# Reading a Nanobody Interface, Mutation by Mutation

The target is a putative DNA-binding domain-containing protein from Gammaproteobacteria.

Target sequence: MQRALYQALLDGDGAAPAGLTTWNGSDPSYRFAVYRNNVMASLINALAENCPVLVQQVGDDFFRAMAAEFIRQHPPTSPVLAGYGARLPAWLADFPPLAEWPWLADLTQLELLCIEALHAADGEPARGAEPTLSADSTLRLHPSLRLFSSPFAVFSLWAAHQQDPAPTEWDPWRPEQVLLFRHQDDVRLIAIDAAERHFIRALQAERPLTHALAAAITQDAQFDARPALRRLHHYGLILCVSGRQET

Starting nanobody: QVKLEESGGGSVQTGGSLRLTCAASGRTSIIKSMGWFRQAPGKEREFVSGIALGSDYTGYADSVKGRFTISRDNAKNTVDLQMNSLKPEDTAIYYCAAKRQLFWSSSEDQYEYWGQGTQVTVSS

Co-folded model of the target and the binder:
Amino acid sequence: MQRALYQALLDGDGAAPAGLTTWNGSDPSYRFAVYRNNVMASLINALAENCPVLVQQVGDDFFRAMAAEFIRQHPPTSPVLAGYGARLPAWLADFPPLAEWPWLADLTQLELLCIEALHAADGEPARGAEPTLSADSTLRLHPSLRLFSSPFAVFSLWAAHQQDPAPTEWDPWRPEQVLLFRHQDDVRLIAIDAAERHFIRALQAERPLTHALAAAITQDAQFDARPALRRLHHYGLILCVSGRQET
Amino acid sequence: QVKLEESGGGSVQTGGSLRLTCAASGRTSIIKSMGWFRQAPGKEREFVSGIALGSDYTGYADSVKGRFTISRDNAKNTVDLQMNSLKPEDTAIYYCAAKRQLFWSSSEDQYEYWGQGTQVTVSS
Repeated sequence: MQRALYQALLDGDGAAPAGLTTWNGSDPSYRFAVYRNNVMASLINALAENCPVLVQQVGDDFFRAMAAEFIRQHPPTSPVLAGYGARLPAWLADFPPLAEWPWLADLTQLELLCIEALHAADGEPARGAEPTLSADSTLRLHPSLRLFSSPFAVFSLWAAHQQDPAPTEWDPWRPEQVLLFRHQDDVRLIAIDAAERHFIRALQAERPLTHALAAAITQDAQFDARPALRRLHHYGLILCVSGRQET
Repeated sequence: QVKLEESGGGSVQTGGSLRLTCAASGRTSIIKSMGWFRQAPGKEREFVSGIALGSDYTGYADSVKGRFTISRDNAKNTVDLQMNSLKPEDTAIYYCAAKRQLFWSSSEDQYEYWGQGTQVTVSS
């Protein structure tokens, strides 16, 4: 029953699942169609609220038609809609109507990462002065921290659209890398370079500091970890510092 | 400051053809899609056709599908509406409209820039 009802809501063919009844004997397929339209509209609105810059780029009518097709091909698999649309960036990358604007898929990924960061678990940052670190130190970083990389200038596009009216021109063909995280109930995005991205990625995987430094130095022999670590501390992104666990 | 100007309107007999042109001037780089709307006497303005300027995607109202063709000339900053097999029901003022989003809309309230319109009259 539950799966049959769920599938019929998404198919759009109008047939009511077996066992449905209507008040006063009304045609159950009509009442079911009214219910289905409300669910589709709610899903489209949820995607639009999570991707406001994408909506501003393609326009509301196109976005709603595109979202409806995405939902038809990738219906939600649970009543919990958090994280719904995670497949949208990959789907957009292969969506022929958008082939002339390949950066829109990455823009969508960036917007969804902002939503993920906003809804990430809480963490209590280490208090006080900057921690003292050794070569074998590991760090547990805040759960909201995300790294993003694109061959396109989608962070610049996103940032420009935080102003009203939306901007008119930018150069999409410049690669960008972004550190993003929740701070004071809002999402902060910071452009970074490849060395810092590799450094933070290694820290996030709880690698020893010396390994994270080596990863960054491979990208840039002049890499200095101190500004990156100060930034992590300043924003409360270091939850704890551990040395060697057991031998 | 975008300015749109329609031309090519006039009178024809049923079954005839007309070609409308919309010329854009001013800050044309901000325009990403365009549409044609029409308003018959005593009726509300309705969508006719639209085009995404960065692609080959076009759209048509059901009443004109197969008879009308929208096209663009990026070198001239113009969008044309070729109207074939015209009927008396096509008699209207035709308006060109433009917007900043990549894709056209059938909803007139989505368009920021409008031309003054050009009259098309189709006689029996």

The target's site combines a helical stretch around Gln56 to Phe62, a loop spanning Pro97 to Trp101, and outlying Thr168. The nanobody, numbered sequentially along its chain, approaches mainly through CDR3. All structures and binding effects here are computed, not measured.

Each variant is compared with the current lead, initially the starting nanobody. Mutations always belong to the binder.

## Asp109Ser

Problem: Is Asp109Ser likely to reinforce the interaction?

Solution: No, it is likely left as is. Neither residue at this CDR3 position steadily touches the target, so the charge seems dispensable. The current lead stays.

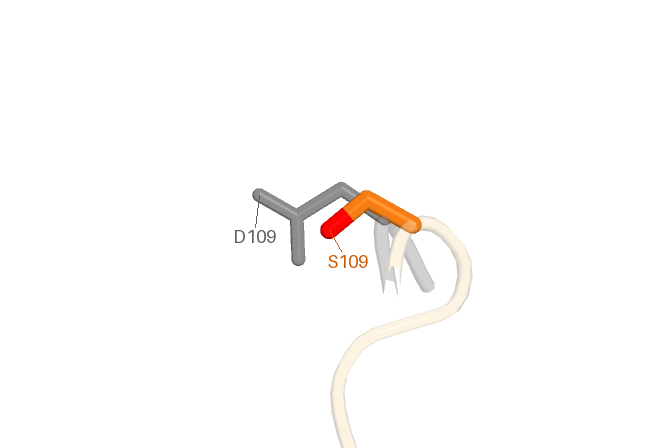
Asp109Ser, with no target residue near enough to draw; close-ups show old side chains gray, new ones orange and target residues blue. In every panel, a dashed line is a polar contact in that particular model; the discussion ignores those that don't recur across predictions.

## Ser55Arg

Problem: Predict how Ser55Arg affects target engagement.

Solution: Engagement is probably weaker, so serine stays. In CDR2, it rests against target Trp101. Arginine keeps that contact, reaches Glu100 and hydrogen-bonds to the Pro96 backbone, but its bulk may cost more than these additions repay.

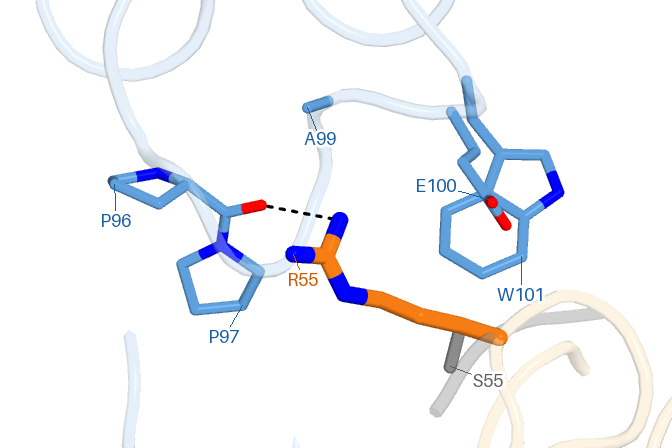
Ser55Arg with target Pro96, Pro97, Glu100 and Trp101.

## Tyr57His

Problem: Would Tyr57His be worth keeping?

Solution: No, predicted binding declines. The CDR2 tyrosine grazes target Pro97, while histidine finds no lasting partner. The pose shifts and binder Phe103 loses its backbone hydrogen bond to target Val58. The larger ring may help seat the nanobody.

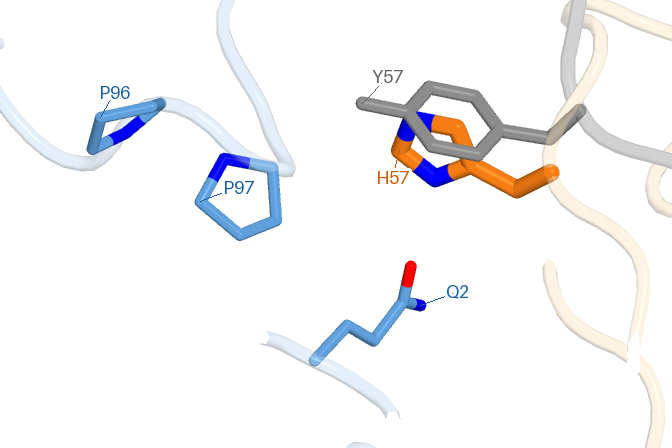
Tyr57His with target Gln2, Pro96 and Pro97.

## Arg100Ser

Problem: Is Arg100Ser likely to strengthen the interaction?

Solution: No, it is likely unchanged, and the current lead stands. This CDR3 arginine only brushes target Ala166, and serine has no steady contact. The pose moves, with binder Gln101 trading contact with target Val58 for a hydrogen bond to the Gln56 backbone.

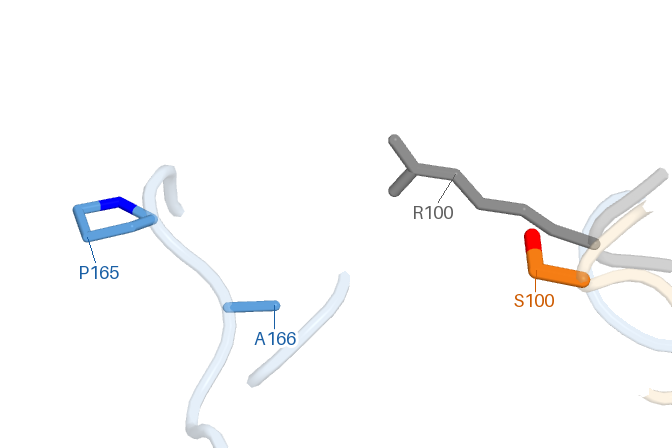
Arg100Ser with target Pro165 and Ala166.

## Trp104Pro

Problem: Predict the consequence of Trp104Pro for engagement.

Solution: Engagement is probably stronger, and this variant becomes the current lead. Neither residue steadily contacts the target. Binder Gln101 gains contact with target Gln57, while binder Phe103 loses its backbone bond to Val58. These changes do not explain the gain; proline may stiffen CDR3 in a useful shape.

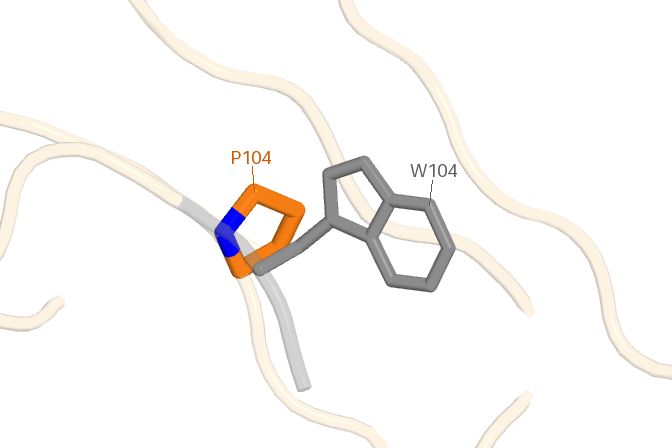
Trp104Pro, with no target residue near enough to draw.

## Leu102Arg

Problem: If Leu102Arg were adopted, would binding benefit?

Solution: No, predicted binding falls sharply, so leucine stays. In CDR3, it lies against target Gln57, Val58 and Trp101. Arginine keeps the backbone bond to Gln57 and adds another hydrogen bond there, but leaves Val58. The nanobody shifts, making new contacts with target Tyr6, Gln7 and Leu10. A charge probably suits this largely nonpolar patch poorly.

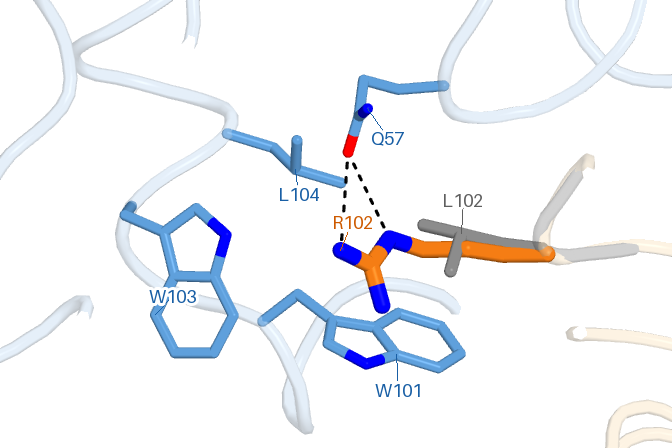
Leu102Arg with target Gln57, Trp101, Trp103 and Leu104, the old binder superposed on the new pose.

## Gln110Glu

Problem: Is Gln110Glu likely to reinforce the interaction?

Solution: Yes, it is likely much reinforced, and the current lead now carries Glu110 alongside Pro104. This CDR3 glutamine merely skims target Asp60 and Asp61. Glutamate settles against Asp60 and hydrogen-bonds to the Asp61 backbone, while binder Phe103 gains target Pro97. A carboxylate is a good acceptor for a backbone NH, which may outweigh repulsion from Asp60.

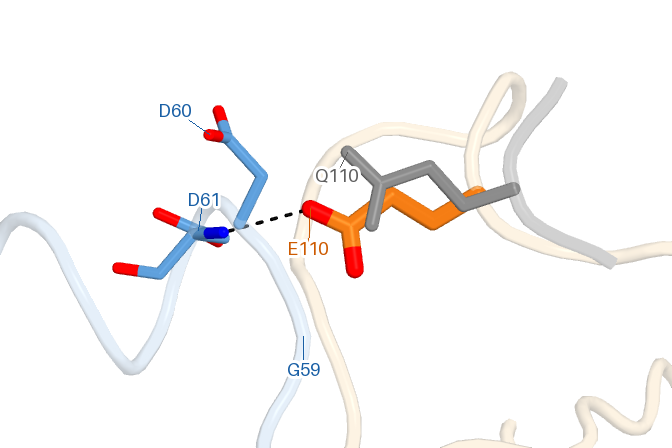
Gln110Glu with target Gly59, Asp60 and Asp61.

## Arg100Gly

Problem: Predict the effect of Arg100Gly on engagement.

Solution: There is probably no change, and the mutation is not carried forward. Arginine now just grazes target Thr168, and glycine has no steady partner. As with serine, neighbouring contacts rearrange at no evident cost, suggesting this side chain contributes little.

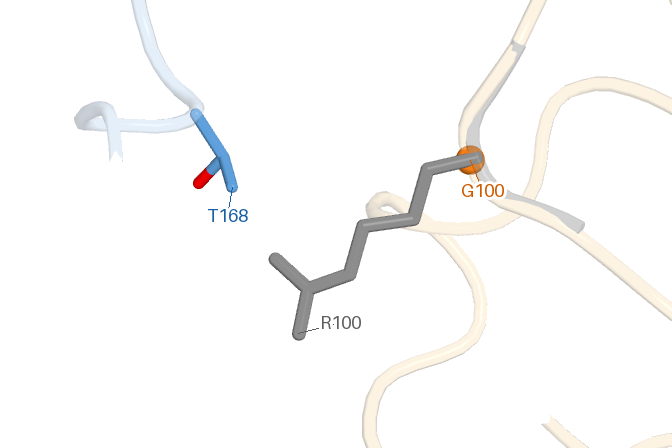
Arg100Gly with target Thr168.

## Ser55Ile

Problem: Would Ser55Ile be worth adopting?

Solution: No, predicted binding declines steeply. Isoleucine touches target Glu100 and Trp101, as serine does in the current lead, but the pose shifts. Binder Ser106 loses a hydrogen bond to target Asp61, and binder Phe103 leaves Pro97. As with arginine, space may be the limit.

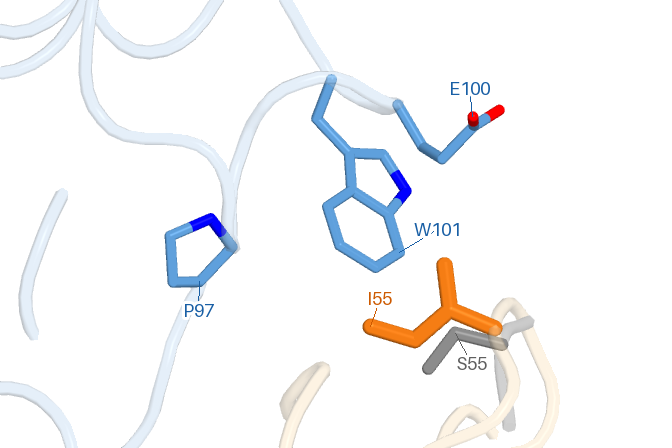
Ser55Ile with target Pro97, Glu100 and Trp101, the old binder superposed on the new pose.

## Phe103Tyr

Problem: Is Phe103Tyr likely to strengthen the interaction?

Solution: No, it is likely severely undermined, so phenylalanine stays. Its CDR3 ring nestles among target Val58, Phe62, Pro97, Leu98 and Trp101. Tyrosine hydrogen-bonds to the Pro97 backbone but loses Val58 and Leu98, and binder Tyr57 parts from target Phe62. The hydroxyl seems to prevent a snug fit in this hydrophobic pocket.

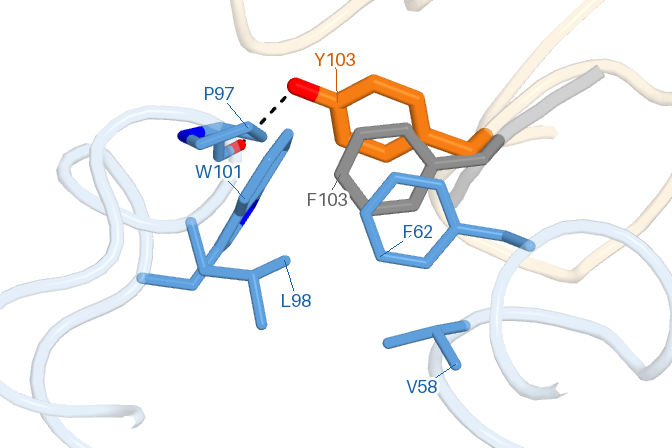
Phe103Tyr with target Val58, Phe62, Pro97, Leu98 and Trp101.

## Lys99Leu

Problem: Predict the consequence of Lys99Leu for engagement.

Solution: Engagement is probably weaker, and lysine is retained. Near the start of CDR3, it lightly touches target Val58 and Gly59, which leucine does not. Binder Gln101 also loses target Gln57 and Val58, so lysine may help position the loop.

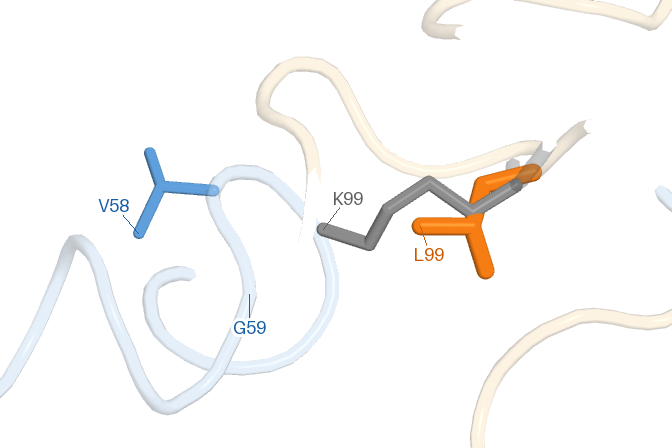
Lys99Leu with target Val58 and Gly59.

## Lys99Arg

Problem: If Lys99Arg were adopted, would it be worth keeping?

Solution: No, predicted binding declines. Arginine preserves the charge and the same light contacts, yet the pose shifts, with binder Ser105 no longer resting on target Asp61 and binder Phe103 leaving Pro97. Taken with leucine, this suggests that lysine's shape matters and charge alone is insufficient.

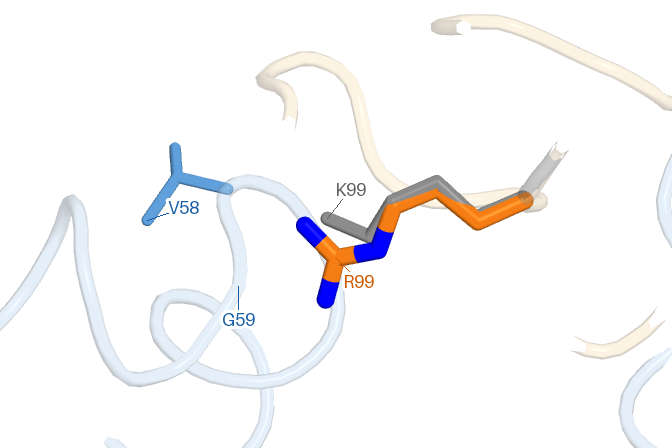
Lys99Arg with target Val58 and Gly59, the old binder superposed on the new pose.

## Glu110Val

Problem: Is Glu110Val likely to reinforce the interaction?

Solution: No, it is likely greatly undermined, so glutamate stays. Valine removes the like-charge pairing with target Asp60, but also the packing there and the hydrogen bond to the Asp61 backbone. This supports the inference that reaching that backbone is worth the repulsion.

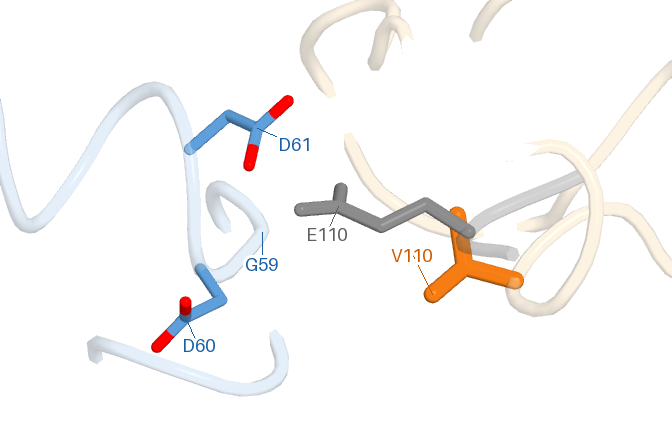
Glu110Val with target Gly59, Asp60 and Asp61.

## Ser55Thr

Problem: Predict how Ser55Thr affects engagement.

Solution: Engagement is probably far weaker, so serine remains. Threonine keeps target Trp101 but loses Glu100, and the pose shifts. Since the hydroxyl survives, the added methyl is the likely cause, consistent with the setbacks from larger isoleucine and arginine.

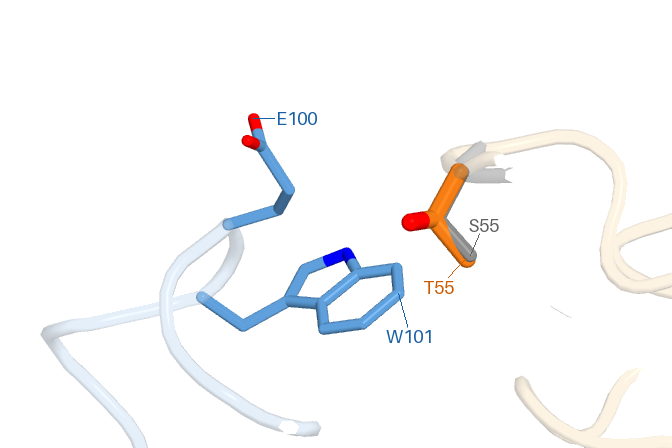
Ser55Thr with target Glu100 and Trp101, the old binder superposed on the new pose.

## Ile30Glu

Problem: Would Ile30Glu be worth adopting?

Solution: Not especially; predicted binding barely changes, and the current lead stands. The CDR1 isoleucine leans on target Thr168, whereas glutamate makes no steady contact. This peripheral touch appears expendable.

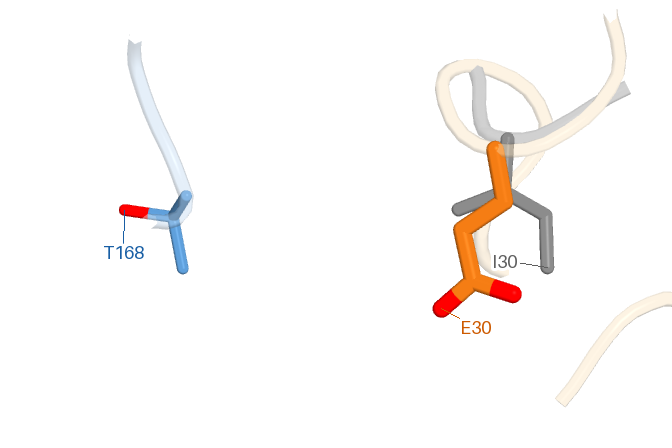
Ile30Glu with target Thr168.

## Ser107Arg

Problem: Is Ser107Arg likely to strengthen the interaction?

Solution: No, it is likely left as is, and serine stays. This CDR3 residue skims target Asp61, while arginine rests against it and forms a salt bridge with Asp60. Shedding water and ordering a flexible side chain may cancel that benefit.

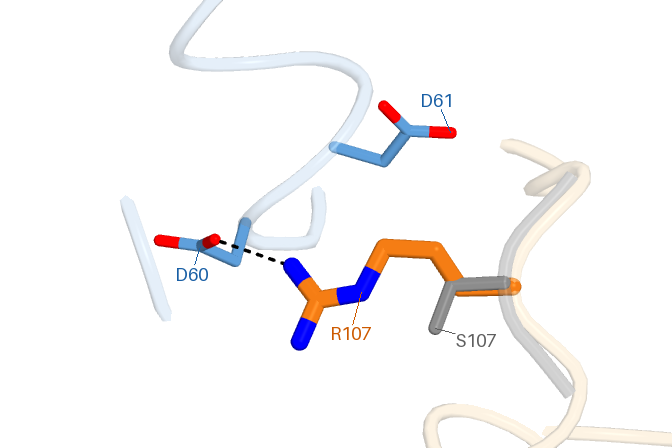
Ser107Arg with target Asp60 and Asp61.

## The resulting design

The best design carries Trp104Pro and Gln110Glu. Its predicted binding is far better than the starting nanobody's, and its interface is modelled with confidence.

Final sequence: QVKLEESGGGSVQTGGSLRLTCAASGRTSIIKSMGWFRQAPGKEREFVSGIALGSDYTGYADSVKGRFTISRDNAKNTVDLQMNSLKPEDTAIYYCAAKRQLFPSSSEDEYEYWGQGTQVTVSS

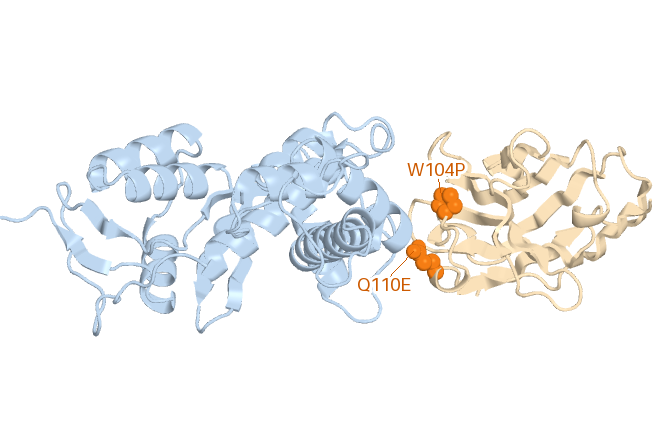
The final complex, with the target pale blue, the binder pale orange and the mutated side chains as orange spheres.

## What this target wants

The predictions favor a hydrophobic core supplied by CDR3: binder Phe103 in the pocket formed by target Val58, Phe62, Pro97, Leu98 and Trp101, with binder Leu102 against target Gln57 and Trp101. Beside it, binder Ser105, Ser106 and Glu110 hydrogen-bond to target Asp61, the glutamate reaching its backbone despite the acidic surroundings.

Among the binder's supporting positions, they favor proline at 104, lysine at 99, tyrosine at 57 and a small serine at 55. Positions 30, 100, 107 and 109 tolerate the substitutions tried.

They disfavor enlarging residue 55, putting a charge at 102, adding a hydroxyl at 103 or placing a short nonpolar side chain at 110. An extra hydrogen bond or salt bridge does not by itself improve predicted binding, especially when it disturbs the core's fit.